# A nanobody against a DUF6878 protein, substitution by substitution

The surface our nanobody covers has two main parts: a helical face bearing aromatic, aliphatic and charged side chains, and a polar loop, with a strand tryptophan off to one side. It belongs to a DUF6878 domain-containing protein from Planctomycetia, possibly just one domain of it.

Here is the target: MTDSDSAADWMTAYQERLERERTEARQAMGKACDALDELGVTAVRIEYDGYGDSGAVEGVTATGPAGDVAIPADLREELISAAERLLPDGWENNTGAFGELVLDVAHRRLTREHNWRVETSEYDEEVWEL

And here is the starting binder: QVQLVESGGGLVQAGGSLRLSCAASGSIYINSSVGWYRQAPGKQRELVAAIFSDDTTKYADSVKGRFTLSRDNAKNTVYLQMNSLKPEDTAVYYCNVFEDSNYWGQGTQVTVSS

The two are predicted to dock like this:
């Protein structure tokens, strides 16, 4: 009996695909920094929110020393696509999550500020002597 | 800090049923992909059932039609309903959750007597 034909290939392949996509997304963010730098952008904030199996990037804001900087539509879409691949698997499901990715262009640093929404319960008790 | 806890294992006669639970706590949420693995003595660990973030399920051929995965989001728990159990299903059953990284429980023993 061998596990060479095991179902482990489905989950392993799924996880490896997600990790590959995350690697490609980080590389895309790095490449985007070159284009952003040429436009005078020093920071990009990419906001997201998701709940109930639905979620999206809600905003992309690029800024430079003098304030907001407009960026080309195709660059904006590349940033959105990369950001979506850098969120945790299933982030939008159930009670979901929200947050932002912050790209520091000069230092080529990407930070994900992520918030999982949680449901909790509180214990309560009442006793009646009959 | 961060834990997956399997429960529901035990001793059952062949043809019987058990329901395994995998309860996640801490910062682990079961809205991602979850797998149930098993490892029998002297054998390698094998995936028997998986539920993905889009709720698609897959089953190993050896358990199809007998095992059913489900998830209870309010309890942050995944269940494996195991019906028509056979002695060959005897193993330690582990759950696995993948989000940003893999996390594993410590396992629950299932023993099916002939």
């Amino acid at each position: 009996m061998t596990d060479s034909d095991s179902a482990a290939d489905w989950m392993t392949a799924y996880q490896e695909r997600l990790e590959r996509e995350r690697t490609e997304a980080r590389q895309a963010m790095g490449k985007a920094c070159d284009a952003l730098d040429e436009l005078g952008v020093t920071a990009v904030r990419i906001e997201y929110d998701g709940y109930g199996d639905s979620g999206a990037v809600e905003g992309v804001t690029a800024t430079g020393p003098a304030g907001d900087v407009a960026i080309p539509a195709d660059l904006r879409e590349e940033l959105i696509s990369a950001a979506e691949r850098l969120l945790p698997d299933g982030w939008e499901n159930n009670t979901g999550a929200f947050g932002e990715l912050v790209l520091d262009v000069a230092h080529r640093r990407l930070t994900r500020e992520h918030n999982w929404r949680v449901e909790t319960s509180e214990y309560d008790e009442e006793v009646w002597e009959l | 800090q961060v834990q997956l806890v399997e429960s529901g294992g035990g001793l059952v006669q062949a043809g019987g049923s058990l329901r395994l639970s995998c309860a996640a706590s801490g910062s682990i949420y079961i809205n991602s992909s979850v797998g149930w693995y098993r490892q029998a003595p002297g054998k390698q660990r094998e995936l028997v059932a998986a539920i993905f973030s889009d709720d698609t399920t897959k089953y190993a051929d050896s358990v199809k039609g007998r095992f059913t995965l489900s998830r209870d989001n309010a309890k942050n728990t995944v269940y494996l309903q195991m019906n028509s159990l056979k002695p060959e299903d005897t193993a330690v059953y582990y759950c696995n959750v993948f989000e940003d990284s893999n996390y594993w429980g410590q396992g629950t023993q299932v023993t099916v007597s002939s």

All structures are computed, and every verdict on binding rests on a predicted interface score rather than a measurement. Numbering is sequential, not by an antibody scheme. At each step a script makes substitutions in the template, our best design so far.

## N31A/K58S/Y59F

We begin with the binder's Asn31, which hydrogen-bonds to the backbone of target Asn93. Lys58 rests against target Trp10, and Tyr59 grazes it. Predicted affinity is lower, so the template stays. The variant has no reliable pose, though losing the Asn31 amide may contribute.

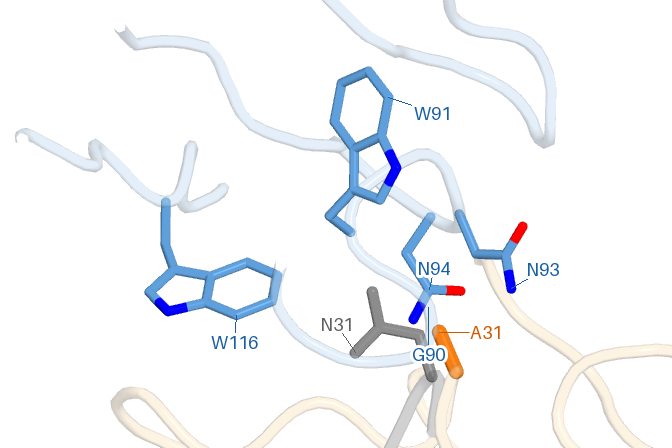
N31A near target Gly90, Asn93 and Asn94, with the old side chain gray, the new one orange and target residues blue. These views use one predicted model apiece and draw its polar contacts as dashes; the text goes by what most predictions agree on, which may be fewer bonds.

## Y29R/N31T/E99S

In CDR1, Tyr29 lies against target Trp116 and Val118, and Asn31 bonds to Asn93. In CDR3, the Glu99 backbone bonds to target Arg22. The modelled interface improves, giving us a new template. Arg29 keeps Trp116 but not Val118, while Thr31 and Ser99 use their backbones to bond to Asn93 and Arg22. Binder Ser33 gains a bond to target Asp89. Added positive charge may suit this acidic target, but no substitution is isolated.

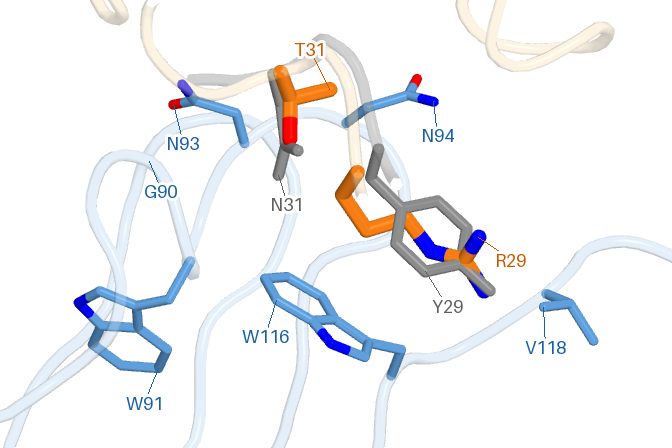
N31T and Y29R beside target Asn93, Trp116 and Val118.

## S53E/S99F/S101R

Ser53 in CDR2 hydrogen-bonds to target Asp89 and Asn93. Ser99 bonds to target Arg22, which Ser101 only brushes. This variant is expected to be a much weaker binder, and we drop it. Its placement is uncertain, but Glu53 could repel Asp89, and Arg101 could repel Arg22.

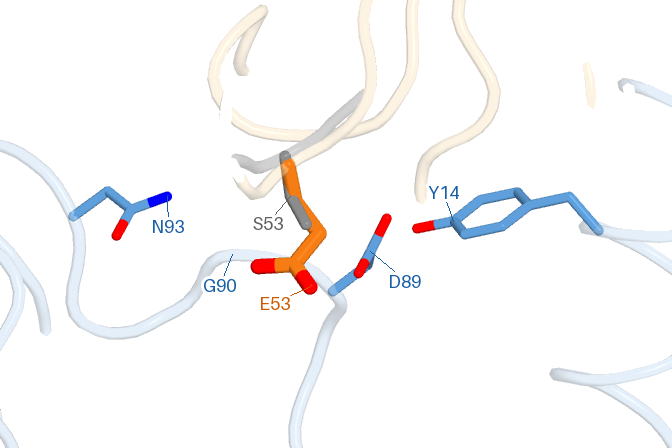
S53E among target Tyr14, Asp89 and Asn93.

## S33H/Y59F/F98Y

Ser33 nestles against target Met11 and Tyr14 and bonds to Asp89. Tyr59 skims Trp10, while Phe98 in CDR3 covers the helix at Gln15, Leu18 and Glu19. The result is inferior by the score and is set aside. No dependable pose emerges; histidine may be too bulky for position 33.

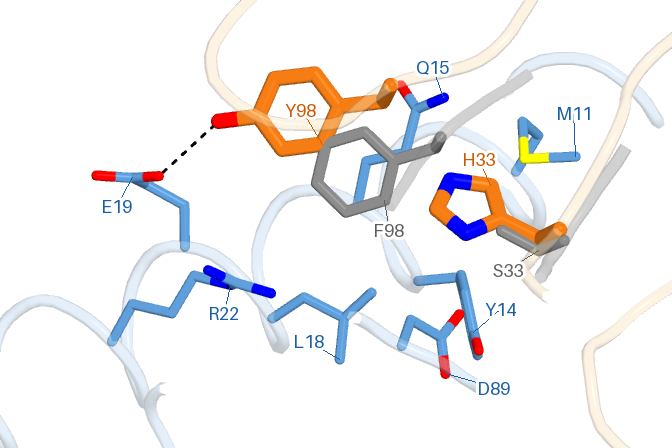
S33H and F98Y by target Met11, Tyr14, Gln15 and Leu18.

## S33M/F98L/S99D

Again we change Ser33 and Phe98 on the target helix, now along with Ser99, the partner of target Arg22. Predicted affinity is far lower, and the template holds. With no settled pose, we can only suspect that methionine crowds its site or leucine covers less helix than the ring.

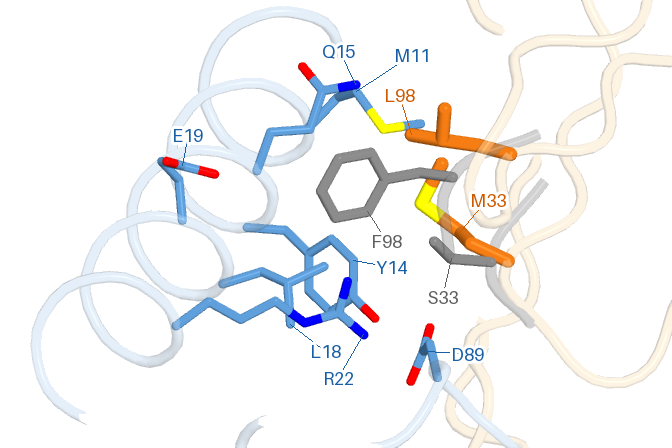
S33M and F98L facing target Met11, Tyr14, Leu18 and Asp89.

## S27R/S33A/Y59W

The Ser27 backbone bonds to target Trp116, Ser33 touches Met11, Tyr14 and Asp89, and Tyr59 sits at the fringe of Trp10. Together these substitutions are expected to enhance affinity, and we carry them forward. Ala33 keeps the packing and the backbone bond to Asp89, so the hydroxyl seems dispensable. Arg27 and Trp59 make only glancing contact. Elsewhere, binder Thr31 gains a bond to the target's Gly90 backbone, and Asp100 one to Arg22, perhaps reflecting a better fit.

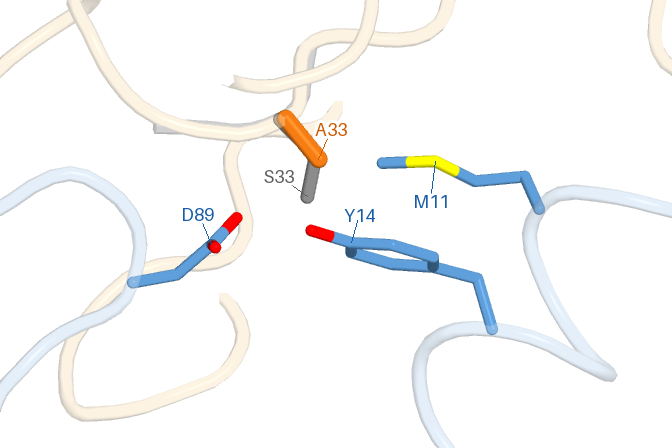
S33A with target Met11, Tyr14 and Asp89.

## A33H/A50R/F98M

Ala33 sits against target Met11 and Tyr14, Ala50 against Trp10, and Phe98 over Gln15, Leu18 and Glu19. The modelled interface deteriorates sharply, and we keep the template. There is no trustworthy pose, but enlarging both alanines could push the helix away.

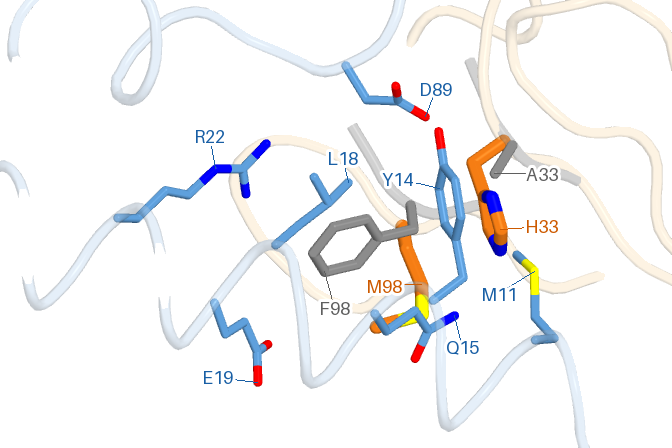
F98M and A33H, overlaid on the template's pose, near target Met11, Tyr14 and Leu18.

## K58F/F98N/D100Y

Lys58 leans on target Trp10, Phe98 lies along the helix, and the Asp100 backbone bonds to Arg22. By the score this design is far inferior, so it is discarded. It cannot be placed with confidence; a small amide may be a poor replacement for phenylalanine's broad nonpolar face.

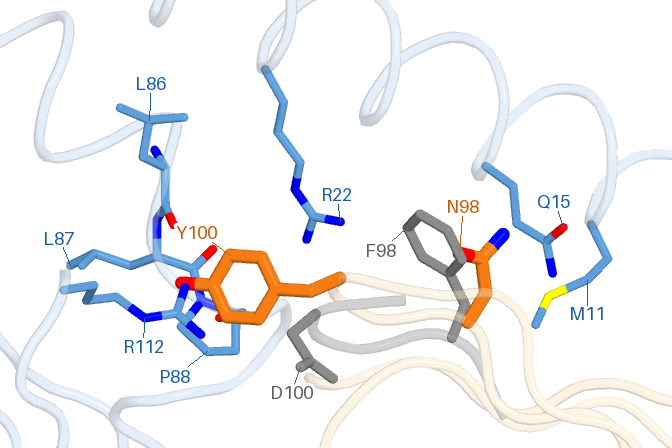
F98N and D100Y, overlaid on the template's pose, near target Gln15, Arg22 and Arg112.

## A50M/F52W/F98L

Ala50 meets target Trp10, Phe52 spans Trp10, Met11 and Tyr14, and Phe98 continues along that helix. We expect a far weaker binder and leave the template alone. The pose is unresolved. Crowding in CDR2 is plausible, as is the cost of losing the ring at 98.

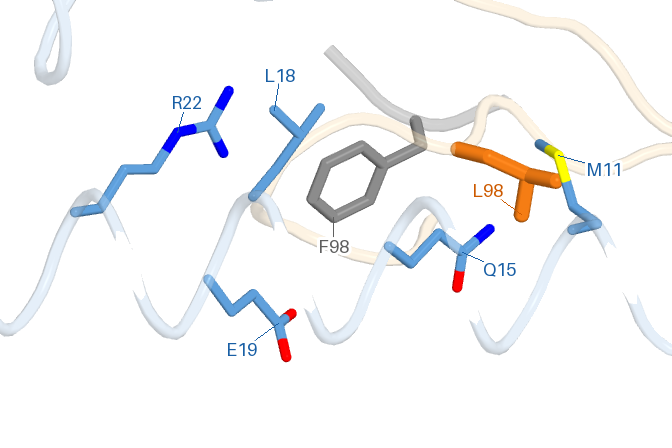
F98L, overlaid on the template's pose, beside target Gln15, Leu18 and Glu19.

## I51V/K58R/S101G

Ile51 makes no consistent target contact, Lys58 rests on target Trp10, and Ser101 skirts Arg22. Predicted affinity is higher, and this becomes the template. The new residues have essentially the same contacts. Arginine's flat guanidinium may suit the tryptophan ring, but the contacts do not explain the gain.

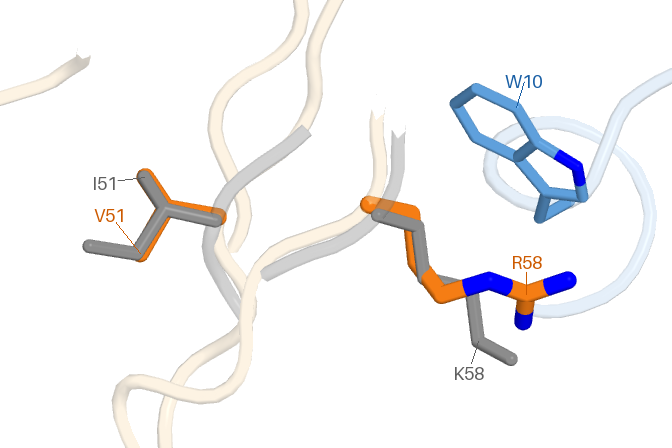
K58R and I51V, shown with target Trp10.

## S32D/A50F/S53D

Ser32 and Ser53 both touch target Asp89, with Ser53 also bonding to Tyr14 and Asn93. Ala50 now just brushes Trp10 and Met11. These substitutions are expected to reduce affinity greatly and are not kept. Lacking a firm pose, we infer repulsion from two new carboxylates beside Asp89, with the bulk of Phe50 another suspect.

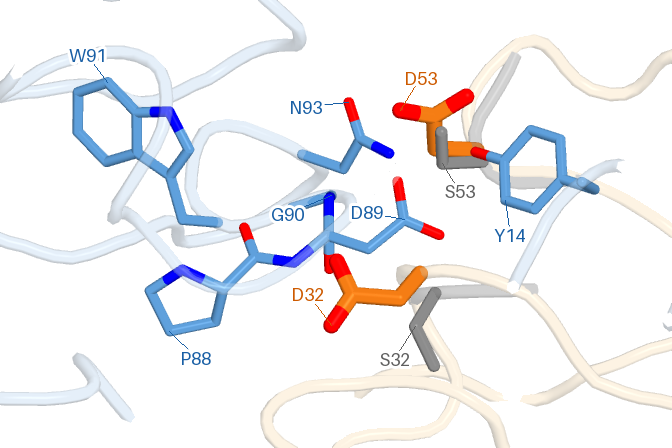
S53D and S32D, overlaid on the template's pose, around target Tyr14, Asp89 and Asn93.

## T31V/F98M/S99I

Thr31 bonds to target Gly90 and Asn93. Phe98 reaches from Gln15 to Arg22, and the Ser99 backbone bonds to Arg22 and Asp89. Predicted affinity is much lower, so the template stands. No convincing pose is found. Valine mimics threonine's shape without the hydroxyl that bonds to Gly90, though either CDR3 substitution could also matter.

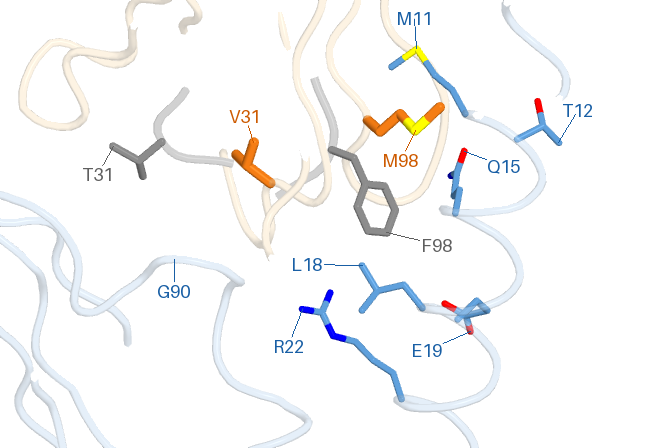
F98M and T31V near target Gln15, Leu18 and Gly90.

## G26I/A33R/F98K

Gly26 has no regular target partner, whereas Ala33 and Phe98 both press on the helix. The variant is far inferior by the score, and we pass it over. Its pose is uncertain, but long, charged side chains probably fit these packing sites badly, even on an acidic target.

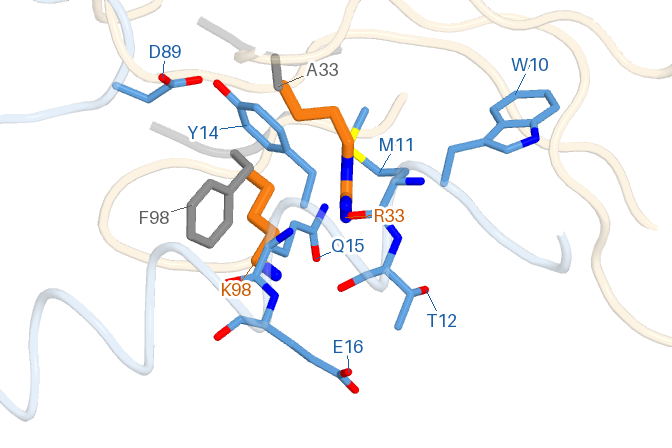
F98K and A33R, overlaid on the template's pose, by target Met11, Tyr14 and Gln15.

## V34I/F52N/T57K

Val34 grazes target Met11, Phe52 lies across Trp10, Met11 and Tyr14, and Thr57 has no lasting contact. This design is expected to be a stronger binder and takes over as the template. Asn52 keeps Trp10 and Tyr14, Ile34 still grazes Met11, and Lys57 stays clear. The binder's Ser53 backbone gains a bond to target Tyr14. In the framework, Leu47 trades target Asp9 and Trp10 for Ala7 and Ala8, and Tyr37 loses its bond to Asp9. Perhaps the smaller residue at 52 lets the helix resettle.

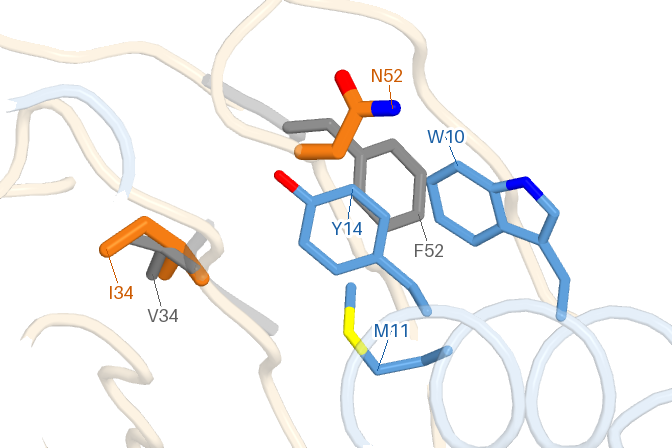
F52N and V34I against target Trp10, Met11 and Tyr14.

## T31D/N52T/R58K

Thr31 bonds to target Gly90 and Asn93, Asn52 touches Trp10 and Tyr14, and Arg58 touches Ala7 and Trp10. The modelled interface deteriorates markedly, so the template remains. Thr52 and Lys58 retain those partners, but Asp31 loses Gly90, probably because a carboxylate cannot donate a hydrogen bond. Binder Arg29 gains bonds to target Thr95 and Arg117, yet the Arg27 bond to Trp116, the Ser53 backbone bond to Tyr14 and the Asn73 packing on Asn94 disappear.

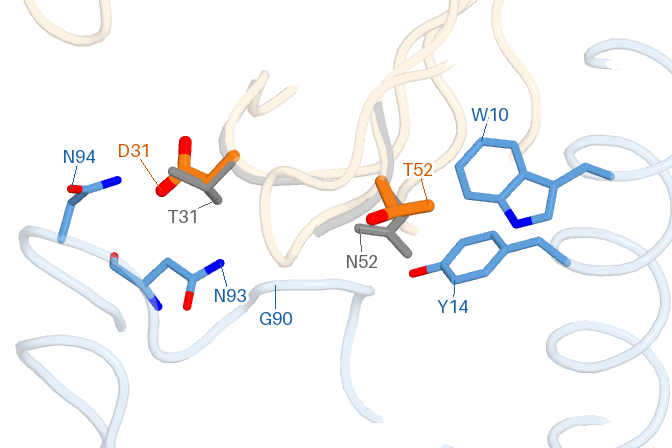
T31D and N52T with target Trp10, Tyr14, Gly90 and Asn93.

## R29E/S53P/N96D

Arg29 lies on target Trp116, Ser53 bonds to Tyr14, Asp89 and Asn93, and Asn96 bonds to Gln15. We expect this combination to reduce affinity severely, and it is dropped. No clear pose results. Proline has neither a hydroxyl nor a backbone NH, and two added acids may be unwelcome on this target.

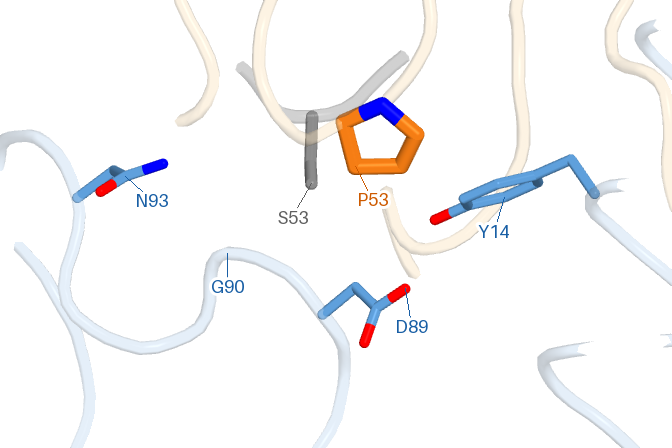
S53P amid target Tyr14, Asp89 and Asn93.

## R29Y/N96D/F98A

Arg29 contacts target Trp116, Asn96 bonds to Gln15, and Phe98 covers Gln15, Leu18 and Glu19. Predicted affinity is far lower, leaving the template unchanged. The pose is again doubtful. Tyrosine occupied position 29 at the start, so the lost ring or the new acid seems the likelier cause.

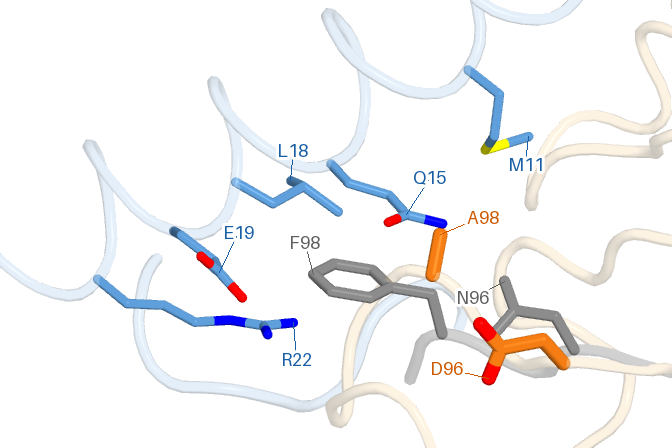
F98A and N96D, overlaid on the template's pose, near target Gln15, Leu18 and Glu19.

## The design and what the target wants

Our best design comes from the V34I/F52N/T57K step and also carries Y29R/N31T/E99S, S27R/S33A/Y59W and I51V/K58R/S101G. It is far superior to the start by the score, with moderate confidence in its predicted interface.

Its sequence is: QVQLVESGGGLVQAGGSLRLSCAASGRIRITSAIGWYRQAPGKQRELVAAVNSDDTKRWADSVKGRFTLSRDNAKNTVYLQMNSLKPEDTAVYYCNVFSDGNYWGQGTQVTVSS

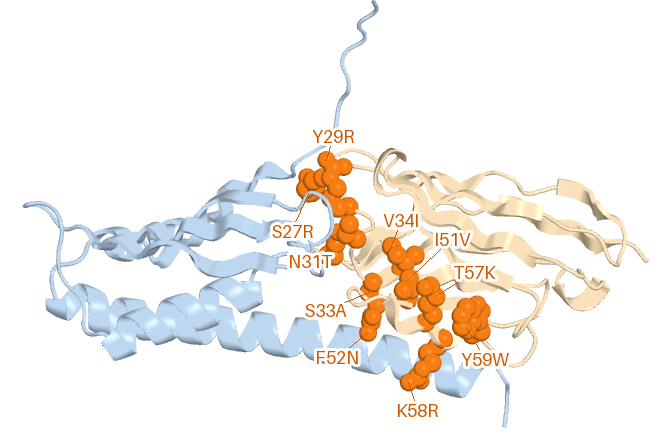
The whole final complex, with the target pale blue, the binder pale orange and side chains that differ from the start as orange spheres.

Substitutions always came in groups, so these lessons are inferences. Along the target helix, the predictions favor phenylalanine at binder position 98, over Gln15, Leu18 and Glu19; every variant replacing it fares worse. They favor small residues at 33 and 50, facing Trp10, Met11 and Tyr14, and Asn96 as a partner for Gln15. Near Trp10, arginine suits position 58, and 52 need not be aromatic.

At the target loop, they favor small, neutral polar side chains: Thr31 for Gly90 and Asn93, Ser32 against Asp89, and Ser53 linking Asp89 and Asn93 to Tyr14. At the edges, binder Arg27 and Arg29 meet target Trp116, the Ser99 backbone holds Arg22, and Asp100 forms a salt bridge with Arg112.

The predictions argue against bulk at 33 and 50, proline at 53, loss of the ring at 98, and acids at 31, 32 or 53, close to the target's Asp89 loop.